# Reading an antibody interface on a YolD-like protein

## The starting design

The target is a YolD-like family protein from the Terrabacteria group, possibly a single domain of it, and the binder is an antibody Fv. The structures and binding effects described here may be plausible, but all are computed predictions rather than measurements.

Target sequence: MSRGMKKFLPFASLKEQALFLAEMQQQKKRVEKPTLSEDQCAEINRVLSEYTGETVLIYYYNRGFIKTHQAKIKKIDTLYKRLVFTDLTVSFTNLLHIEII

Starting design: VH: DVQLQESGPSLVKPSQTLSLTCSVTGDSISNKRWSWIRKFPGNRLEYMGYVLFEGITSYNPSLKSRISITRDTSKNQYYLDLNSVTTEDTATYYCANNRYGYWGQGTLVTVSA VL: DIVLTQSPATLSVTPGNSVSLSCRASQSVENVLHWYQQKSHESPRLLIKAWDKLLSGIPSRFSGSGSGTDFTLSINSVETEDFGMYFCQQSNALSFTFGGGTKLEIK

Modelled complex:
Amino acid sequence: MSRGMKKFLPFASLKEQALFLAEMQQQKKRVEKPTLSEDQCAEINRVLSEYTGETVLIYYYNRGFIKTHQAKIKKIDTLYKRLVFTDLTVSFTNLLHIEII
Amino acid sequence: DVQLQESGPSLVKPSQTLSLTCSVTGDSISNKRWSWIRKFPGNRLEYMGYVLFEGITSYNPSLKSRISITRDTSKNQYYLDLNSVTTEDTATYYCANNRYGYWGQGTLVTVSA
Amino acid sequence: DIVLTQSPATLSVTPGNSVSLSCRASQSVENVLHWYQQKSHESPRLLIKAWDKLLSGIPSRFSGSGSGTDFTLSINSVETEDFGMYFCQQSNALSFTFGGGTKLEIK
């Protein structure tokens, strides 16, 4: 969280930063790429390592916007560090959240 | 085992802000999506919205101008603020995690003059 | 916005008989549809996720079927503990919505 605070508001509370970011997204403005915590990264790794073909919901960063996708993963490509779907490919560096639905 | 517990006032006056807290035990809130859902008299359920992490929320369009869902990972809690309530906001409020497999017990909030 | 229409609104049944509850979506939910039971004075309980996946601990007399826009919850040989409200819920479009519910009551 410390790396993100200087980009939004100096010394603002985490609650204030979250409210400001949500307002920017509601206005369809570009946002900076979020920095994930260790817990967030660990959860992503857990879901991918345990994946058995379920439909997933992902959140990913794309050129200033946070986008979502719901589909089954076609390939978890550890060599090229990406998730491959039928109609979308997402680099692991742009993957913000994944959950099985 | 994941447990969720709602807390807050049971009575709120019209035009005030309804503020509720969900306390989560058995899991960290930082890595999952957490929701608020309400049940009106007459058994209708309404999905209100969720928070995933700072700046990532989704709200029911009917509530979008009045609702705010936030979290505090240091307390492992997340919150509902619903502004400018009317008697039509009288409902039982539930917190729930993603997939709605785990629900709090619910808290009845009555909006009355 | 996806609208989920449940029918019938109320279903009266004698224990031992079988029933089917309908949920129709206004547009495809790509089988990301869940079924919940809520008994009086209890929180909703997830029965079936992803239209046909019965959760652990839920009796095998419950089953889900359907696809796209038309989904069915079936209860074979209804027991007295099954009476209550049943809701469908979708999450395919991130605009998560509930159906209006079906009340299952004793005939």
């Amino acid at each position: 969280m410390s790396r993100g605070m200087k980009k939004f508001l100096p010394f603002a509370s985490l609650k204030e930063q979250a409210l400001f970011l949500a307002e920017m997204q509601q206005q369809k403005k570009r946002v900076e790429k979020p920095t994930l915590s260790e817990d967030q990264c660990a959860e992503i790794n857990r879901v991918l390592s345990e994946y058995t073909g379920e439909t997933v919901l992902i959140y990913y960063y794309n050129r200033g916007f946070i986008k979502t996708h719901q589909a089954k993963i076609k390939k978890i490509d550890t060599l090229y560090k990406r998730l491959v779907f039928t109609d979308l490919t997402v680099s692991f560096t742009n993957l913000l959240h994944i959950e099985i639905i | 085992d994941v447990q969720l517990q709602e807390s807050g006032p049971s009575l709120v006056k019209p035009s005030q802000t309804l503020s509720l807290t969900c306390s989560v035990t058995g899991d960290s809130i930082s890595n999952k999506r957490w929701s608020w859902i309400r049940k009106f008299p007459g058994n209708r359920l309404e999905y209100m919205g969720y928070v995933l992490f700072e700046g990532i929320t989704s709200y029911n369009p009917s509530l979008k101008s009045r609702i705010s869902i936030t979290r505090d990972t240091s307390k492992n809690q997340y919150y509902l603020d619903l502004n400018s309530v009317t008697t039509e906001d009288t409902a039982t409020y539930y917190c729930a995690n993603n997939r709605y497999g785990y629900w709090g017990q619910g808290t009845l909030v009555t909006v009355s003059a | 916005d996806i609208v989920l229409t449940q029918s019938p609104a109320t279903l009266s049944v004698t224990p031992g008989n079988s029933v089917s509850l309908s949920c129709r979506a206004s547009q495809s939910v790509e089988n990301v549809l869940h079924w919940y039971q809520q008994k009086s004075h209890e929180s909703p309980r997830l029965l079936i996720k992803a239209w046909d996946k019965l959760l652990s601990g839920i009796p095998s007399r419950f089953s889900g079927s359907g696809s796209g826009t038309d989904f069915t919850l079936s209860i074979n040989s209804v027991e007295t503990e099954d009476f209550g409200m049943y809701f469908c819920q979708q999450s395919n479009a991130l605009s998560f919505t509930f159906g209006g519910g079906t009340k299952l009551e004793i005939k």

Residues are numbered sequentially along each chain, not by an antibody scheme. The heavy-chain CDR-H1 reaches target D39 and E43 on a helix and E99 on a strand, while CDR-H2 lies across target Y59, I66, L96 and H97. CDR-H3 and the light-chain CDR-L1 meet the target's last residue, I101, and CDR-L3 meets target L57, T68 and Q70. Each mutant is built from the running best and compared with it.

## CDR-H1 and CDR-H2

Heavy-chain R33 lies against target E99 in a salt bridge, while heavy-chain T57 has no stable contact. Can I order R33→S/T57→F without worrying about losing binding?

No, predicted binding drops sharply, and the mutant has no reliable pose. Serine can neither reach as far as arginine nor pair with the acid's charge, a likely cause, though the phenylalanine may contribute.

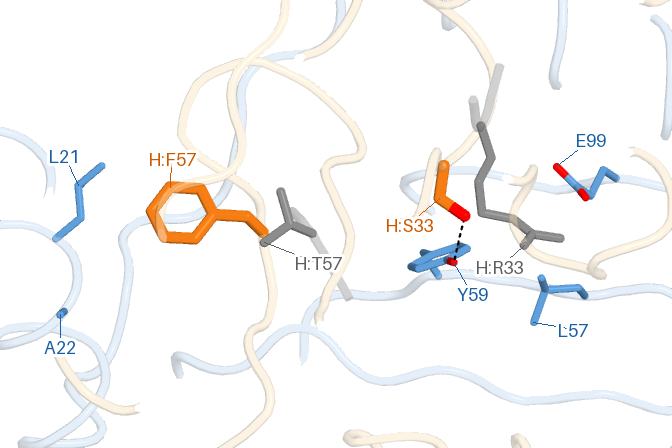
Heavy-chain R33→S/T57→F near target L57, Y59 and E99, with old side chains gray, new ones orange and target residues blue. These views use one predicted model apiece and draw its polar contacts as dashes; some don't hold up in repeat predictions, and the text doesn't count them.

Heavy-chain E54, in CDR-H2, makes no lasting target contact. Should I expect E54→F to leave binding intact, or change it?

Expect a change for the worse. The mutant settles into no dependable pose, so contacts offer no explanation.

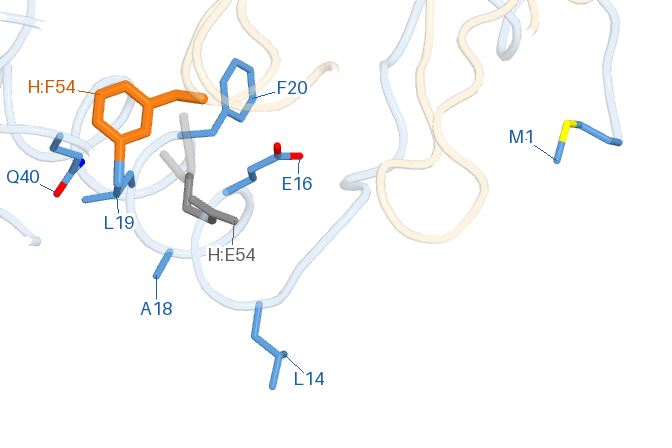
Heavy-chain E54→F with target L19, F20 and Q40.

Heavy-chain K32 and R33 form salt bridges with target E43 and E99, respectively. Say whether K32→D/R33→L raises binding.

It doesn't; predicted binding falls steeply, with no trustworthy pose. Both ion pairs are removed, and aspartate probably repels target E43, but the two effects cannot be separated.

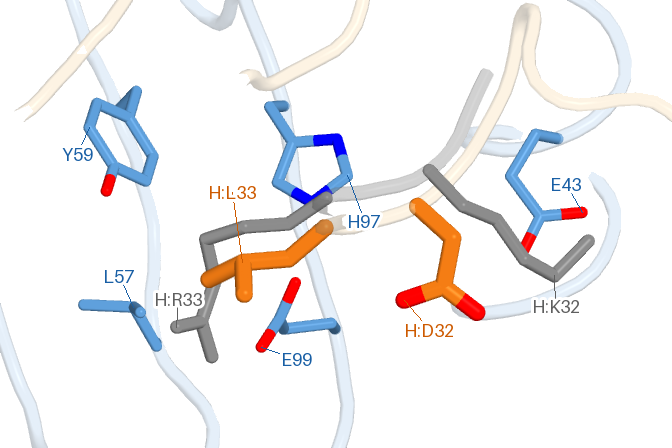
Heavy-chain K32→D/R33→L overlaid on the earlier pose, with target E43 and E99.

Heavy-chain R33 pairs with target E99, and heavy-chain E54 is free of steady contacts. True or false: R33→E/E54→S would cost the binder some binding.

True, a large loss is predicted, and the pose is uncertain. An acid facing target E99 is the likelier culprit, although the serine is not tested alone.

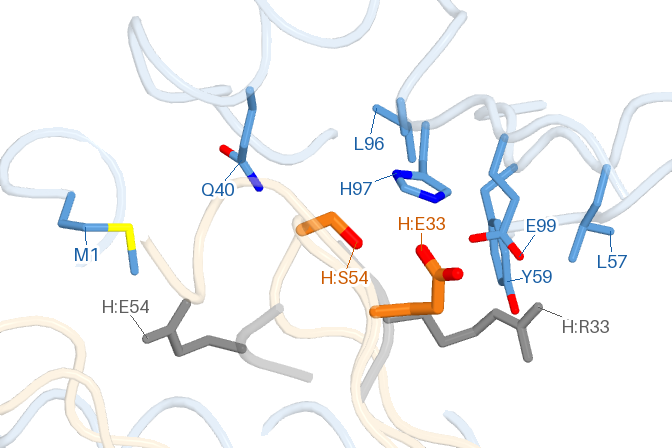
Heavy-chain R33→E/E54→S overlaid on the earlier pose, with target Y59, H97 and E99.

## CDR-H3 and the surrounding loops

Heavy-chain R99, in CDR-H3, rests against target I101. Can I order R99→S without worrying about losing binding?

Yes, binding is predicted to improve. The serine hydrogen-bonds to target E99, and heavy-chain S28 and N31 gain hydrogen bonds to target D39. Removing the long arginine may let the antibody seat better against the helix. This mutant becomes the running best.

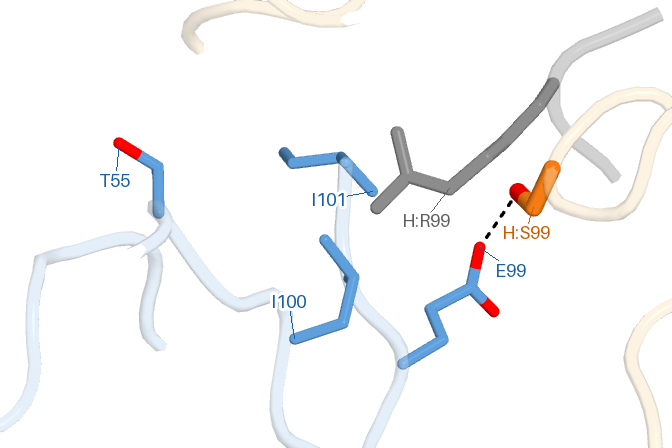
Heavy-chain R99→S with target E99, I100 and I101.

Heavy-chain L52 sits against target Y59 and H97, and light-chain N92 hydrogen-bonds to target Q70. Should I expect heavy-chain L52→E/light-chain N92→T to leave binding intact, or change it?

Expect much weaker binding, with no convincing pose. Burying a charge against those rings is probably costly, and threonine may also miss target Q70.

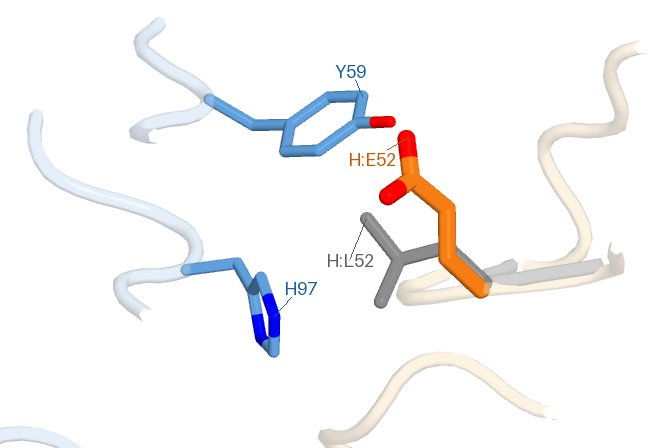
Heavy-chain L52→E overlaid on the earlier pose, with target Y59 and H97.

In the running best, heavy-chain Y100 hydrogen-bonds to target E43, while light-chain N31 has no regular partner. Say whether heavy-chain Y100→R/light-chain N31→D raises binding.

It does, by prediction, and both edits are carried forward. The aspartate hydrogen-bonds to target T55 and forms a salt bridge with target K72. Light-chain H34 and F96 also pick up target I101, though light-chain N92 loses a hydrogen bond to target Q70. The arginine sits near the like charge of target R46, so the aspartate looks the more helpful edit, but neither is isolated.

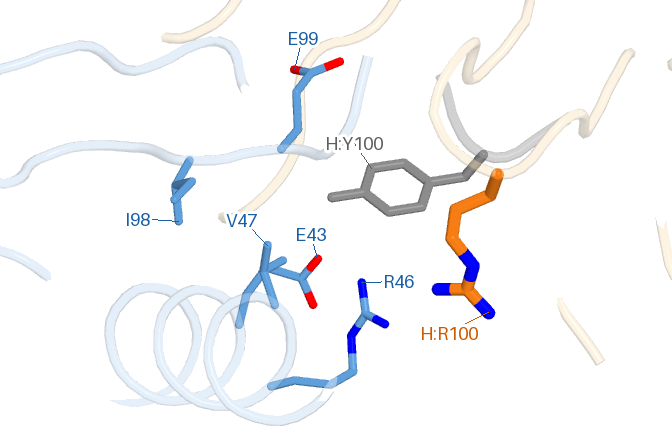
Heavy-chain Y100→R with target E43, R46 and E99.

Heavy-chain E54 still has no steady partner in this new running best. True or false: E54→F would cost the binder some binding.

True, computed binding declines. The ring lies against target P34 and L36, and heavy-chain F53 gains target Y59 and H97, but light-chain K49 and S91 lose touch with target I101. The gain on one side may come at the other's expense.

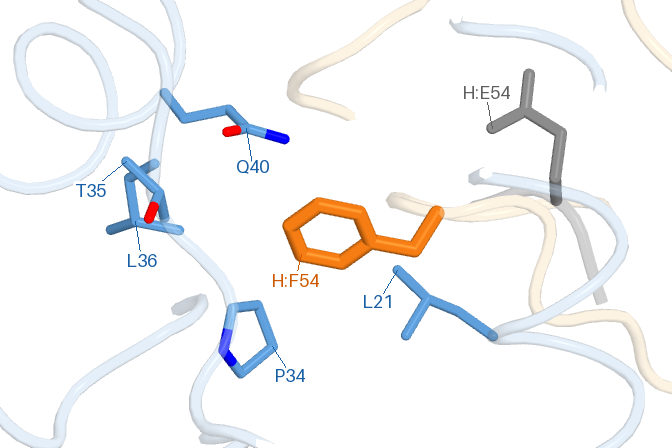
Heavy-chain E54→F with target P34, L36 and Q40, the old binder overlaid on the new pose.

Heavy-chain S99 now only grazes target E99 and I100, and light-chain F96 leans on target I101. Can I order heavy-chain S99→H/light-chain F96→Y without worrying about losing binding?

Yes, modelled binding improves, making this the running best. The histidine settles against target I101, while the tyrosine just brushes target L57. A compact ring may fit here better than either arginine or serine, though the two edits share the credit.

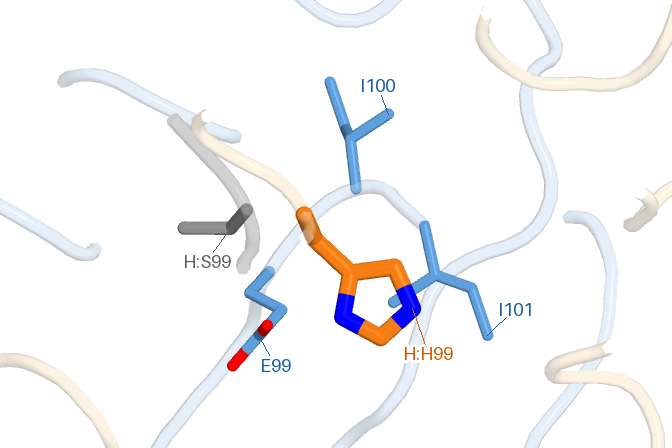
Heavy-chain S99→H with target E99, I100 and I101.

## CDR-H2 and the strand face

With those edits in place, heavy-chain E54 remains without a stable contact. Should I expect E54→F to leave binding intact, or change it?

Expect a large change for the worse. The ring touches target L21, P34, T35 and L36, and heavy-chain F53 gains target H97. These contacts do not explain the loss, but they show that added contact need not improve a prediction.

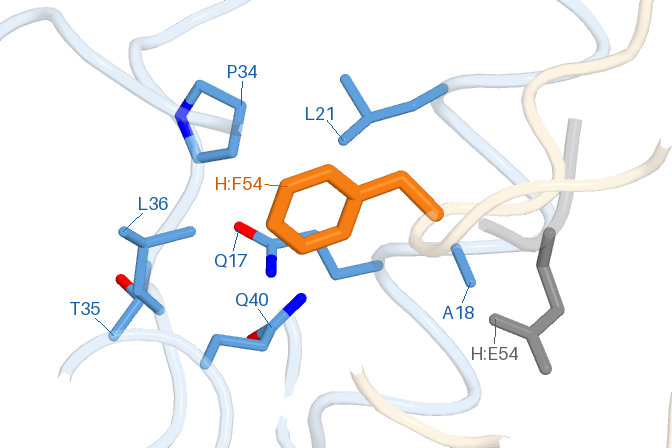
Heavy-chain E54→F with target L21, P34, T35 and L36, the old binder overlaid on the new pose.

Heavy-chain R33 now lies along target L57 as well as pairing with target E99, and heavy-chain L52 covers target Y59 and H97. Say whether R33→K/L52→D raises binding.

It doesn't; predicted binding is far lower, and no clear pose emerges. Lysine keeps the charge but lacks arginine's flat, hydrogen-bonding head, and aspartate puts an acid on a ring-lined patch. Either could be responsible.

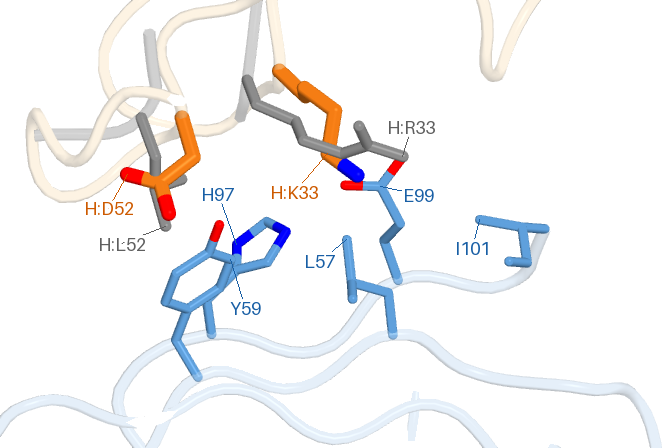
Heavy-chain R33→K/L52→D overlaid on the earlier pose, with target L57, Y59, H97 and E99.

Heavy-chain H99 contacts target I101, and light-chain L94 contacts target L57. True or false: heavy-chain H99→S/light-chain L94→N would cost the binder some binding.

True, a loss is predicted. The serine hydrogen-bonds to target E99 instead, and the asparagine only skims target L57 and Q70. Both edits give up contact with a nonpolar side chain, which the hydrogen bond apparently cannot repay.

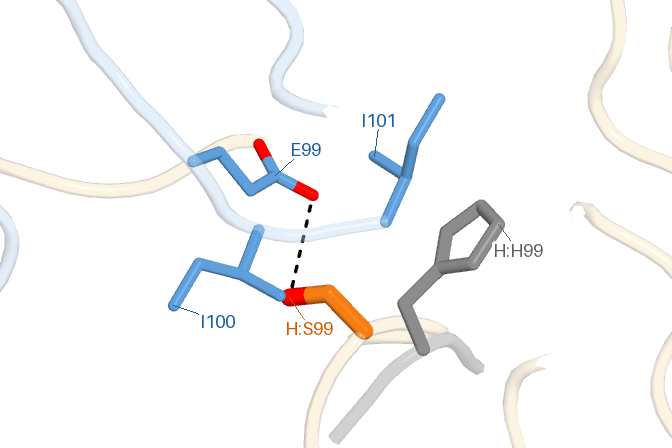
Heavy-chain H99→S with target E99, I100 and I101.

Heavy-chain F53 rests on target L96, next to the unengaged heavy-chain E54. Can I order F53→D/E54→F without worrying about losing binding?

Yes, predicted binding holds about steady, and the running best stays. The aspartate hydrogen-bonds to target Q40, while the new ring meets target P34, L36, Q40 and L96. Heavy-chain S30, N31 and K32 lose contacts with the helix. In effect the ring and the acid trade places, which may preserve both the loop's charge and its cover over target L96.

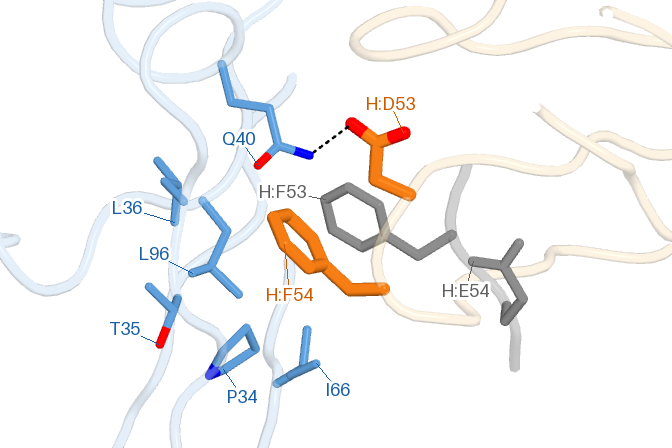
Heavy-chain F53→D/E54→F with target P34, L36, Q40 and L96, the old binder overlaid on the new pose.

Light-chain V32 touches target T55 and I101, while heavy-chain E54 touches nothing consistently. Should I expect heavy-chain E54→F/light-chain V32→L to leave binding intact, or change it?

Expect a steep decline. The leucine keeps valine's partners, and the ring again finds target P34 and L36. E54→F alone gives a similarly large predicted loss, so the leucine need not be to blame, but it offers no rescue.

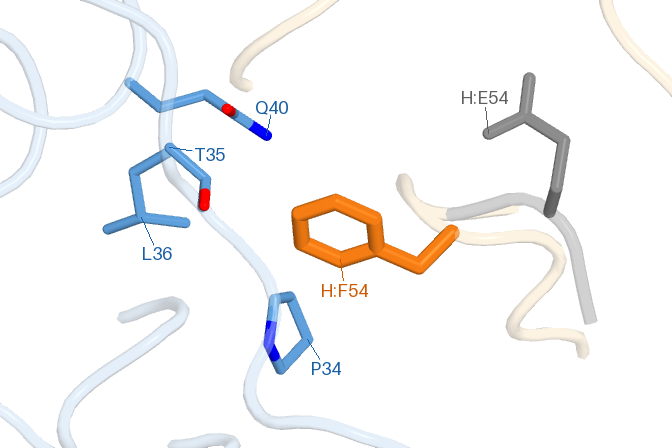
Heavy-chain E54→F with target P34, T35, L36 and Q40.

## The helix and the edges of the site

Heavy-chain N31 hydrogen-bonds to the backbone of target D39 and nestles against target D39, Q40 and E43. Say whether N31→G raises binding.

It doesn't; predicted binding is roughly flat, and the edit is not kept. The glycine backbone hydrogen-bonds to target H97. Heavy-chain S30 and H99 gain hydrogen bonds to target S37 and E99, respectively, and heavy-chain R100 pairs with target E43. These probably offset the missing side chain.

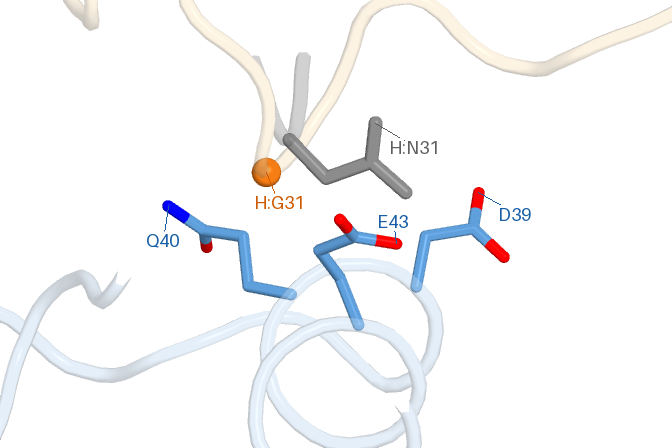
Heavy-chain N31→G with target D39, Q40 and E43.

Heavy-chain N31 sits on that helix, while light-chain K49, a framework residue, hydrogen-bonds to the backbone of target I100 and lies against target I100 and I101. True or false: heavy-chain N31→T/light-chain K49→W would cost the binder some binding.

True, the predicted cost is large, and the pose becomes unreliable. Since glycine is tolerated, losing the asparagine is unlikely to be the whole reason. Branched threonine may crowd the helix, or bulky tryptophan may obstruct the target's C-terminus.

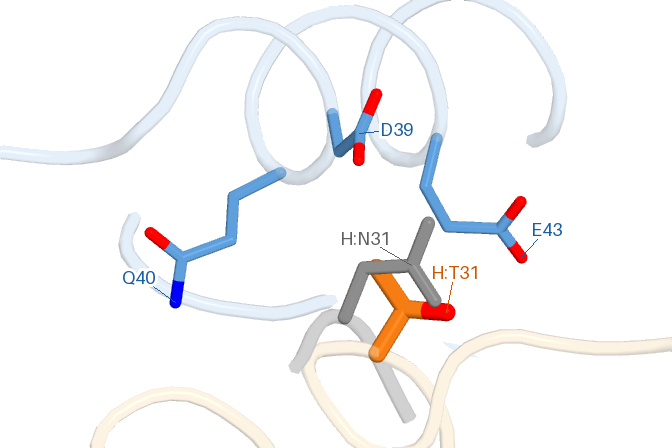
Heavy-chain N31→T overlaid on the earlier pose, with target D39, Q40 and E43.

Heavy-chain F53 covers target L96. Can I order F53→D on its own without worrying about losing binding?

No, computed binding falls sharply, with no well-defined pose. The same edit is tolerated alongside E54→F, which suggests that target L96 needs a ring from one position or the other. Two adjacent acids may also be unfavorable.

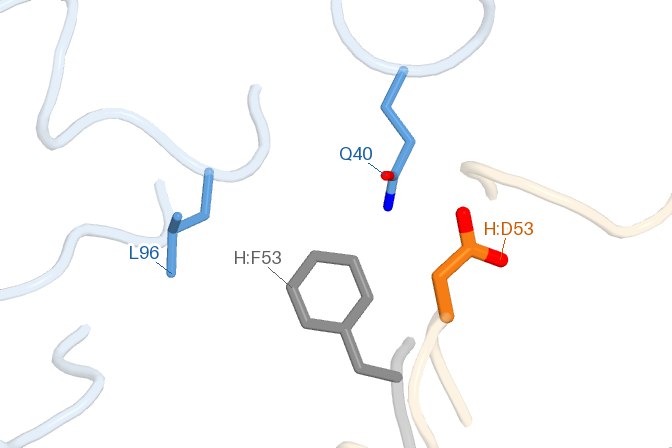
Heavy-chain F53→D with target Q40 and L96.

Heavy-chain N98, in CDR-H3, has no steady target contact. Should I expect N98→L to leave binding intact, or change it?

Expect it to stay about intact. The leucine also remains out of contact, which probably explains the small effect. Heavy-chain H99 gains a hydrogen bond to target E99, and heavy-chain R33 loses touch with target L57. The running best is unchanged.

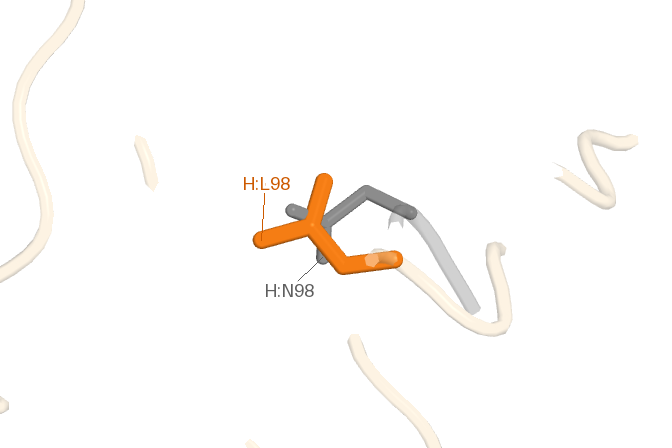
Heavy-chain N98→L, with no target residue close enough to be drawn.

## What the target wants

The overall best design carries heavy-chain R99→H/Y100→R and light-chain N31→D/F96→Y. It is predicted to bind far better than the start, with a confidently modelled interface.

Final design: VH: DVQLQESGPSLVKPSQTLSLTCSVTGDSISNKRWSWIRKFPGNRLEYMGYVLFEGITSYNPSLKSRISITRDTSKNQYYLDLNSVTTEDTATYYCANNHRGYWGQGTLVTVSA VL: DIVLTQSPATLSVTPGNSVSLSCRASQSVEDVLHWYQQKSHESPRLLIKAWDKLLSGIPSRFSGSGSGTDFTLSINSVETEDFGMYFCQQSNALSYTFGGGTKLEIK

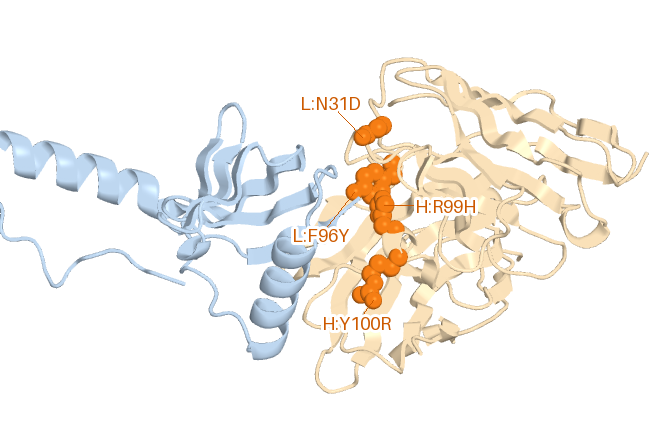
The whole final complex, with the target pale blue, the binder pale orange and side chains that differ from the start as orange spheres.

The predictions favor complementary charges around a nonpolar center: heavy-chain R33 at target E99, heavy-chain K32 at target E43 and light-chain D31 at target K72. Every mutant replacing heavy-chain R33 fares far worse, though each carries a second edit.

On the strands, they favor nonpolar side chains, with heavy-chain L52 on target Y59 and H97, light-chain L94 on target L57, and a CDR-H2 ring over target L96. At the target's C-terminus, they favor heavy-chain H99 and light-chain V32 and K49 around I101.

They argue against acids at heavy-chain positions 33 and 52, against removing the ring over target L96, and against adding phenylalanine at heavy-chain position 54 while F53 remains. Heavy-chain N31→G and N98→L are tolerated but bring no predicted gain.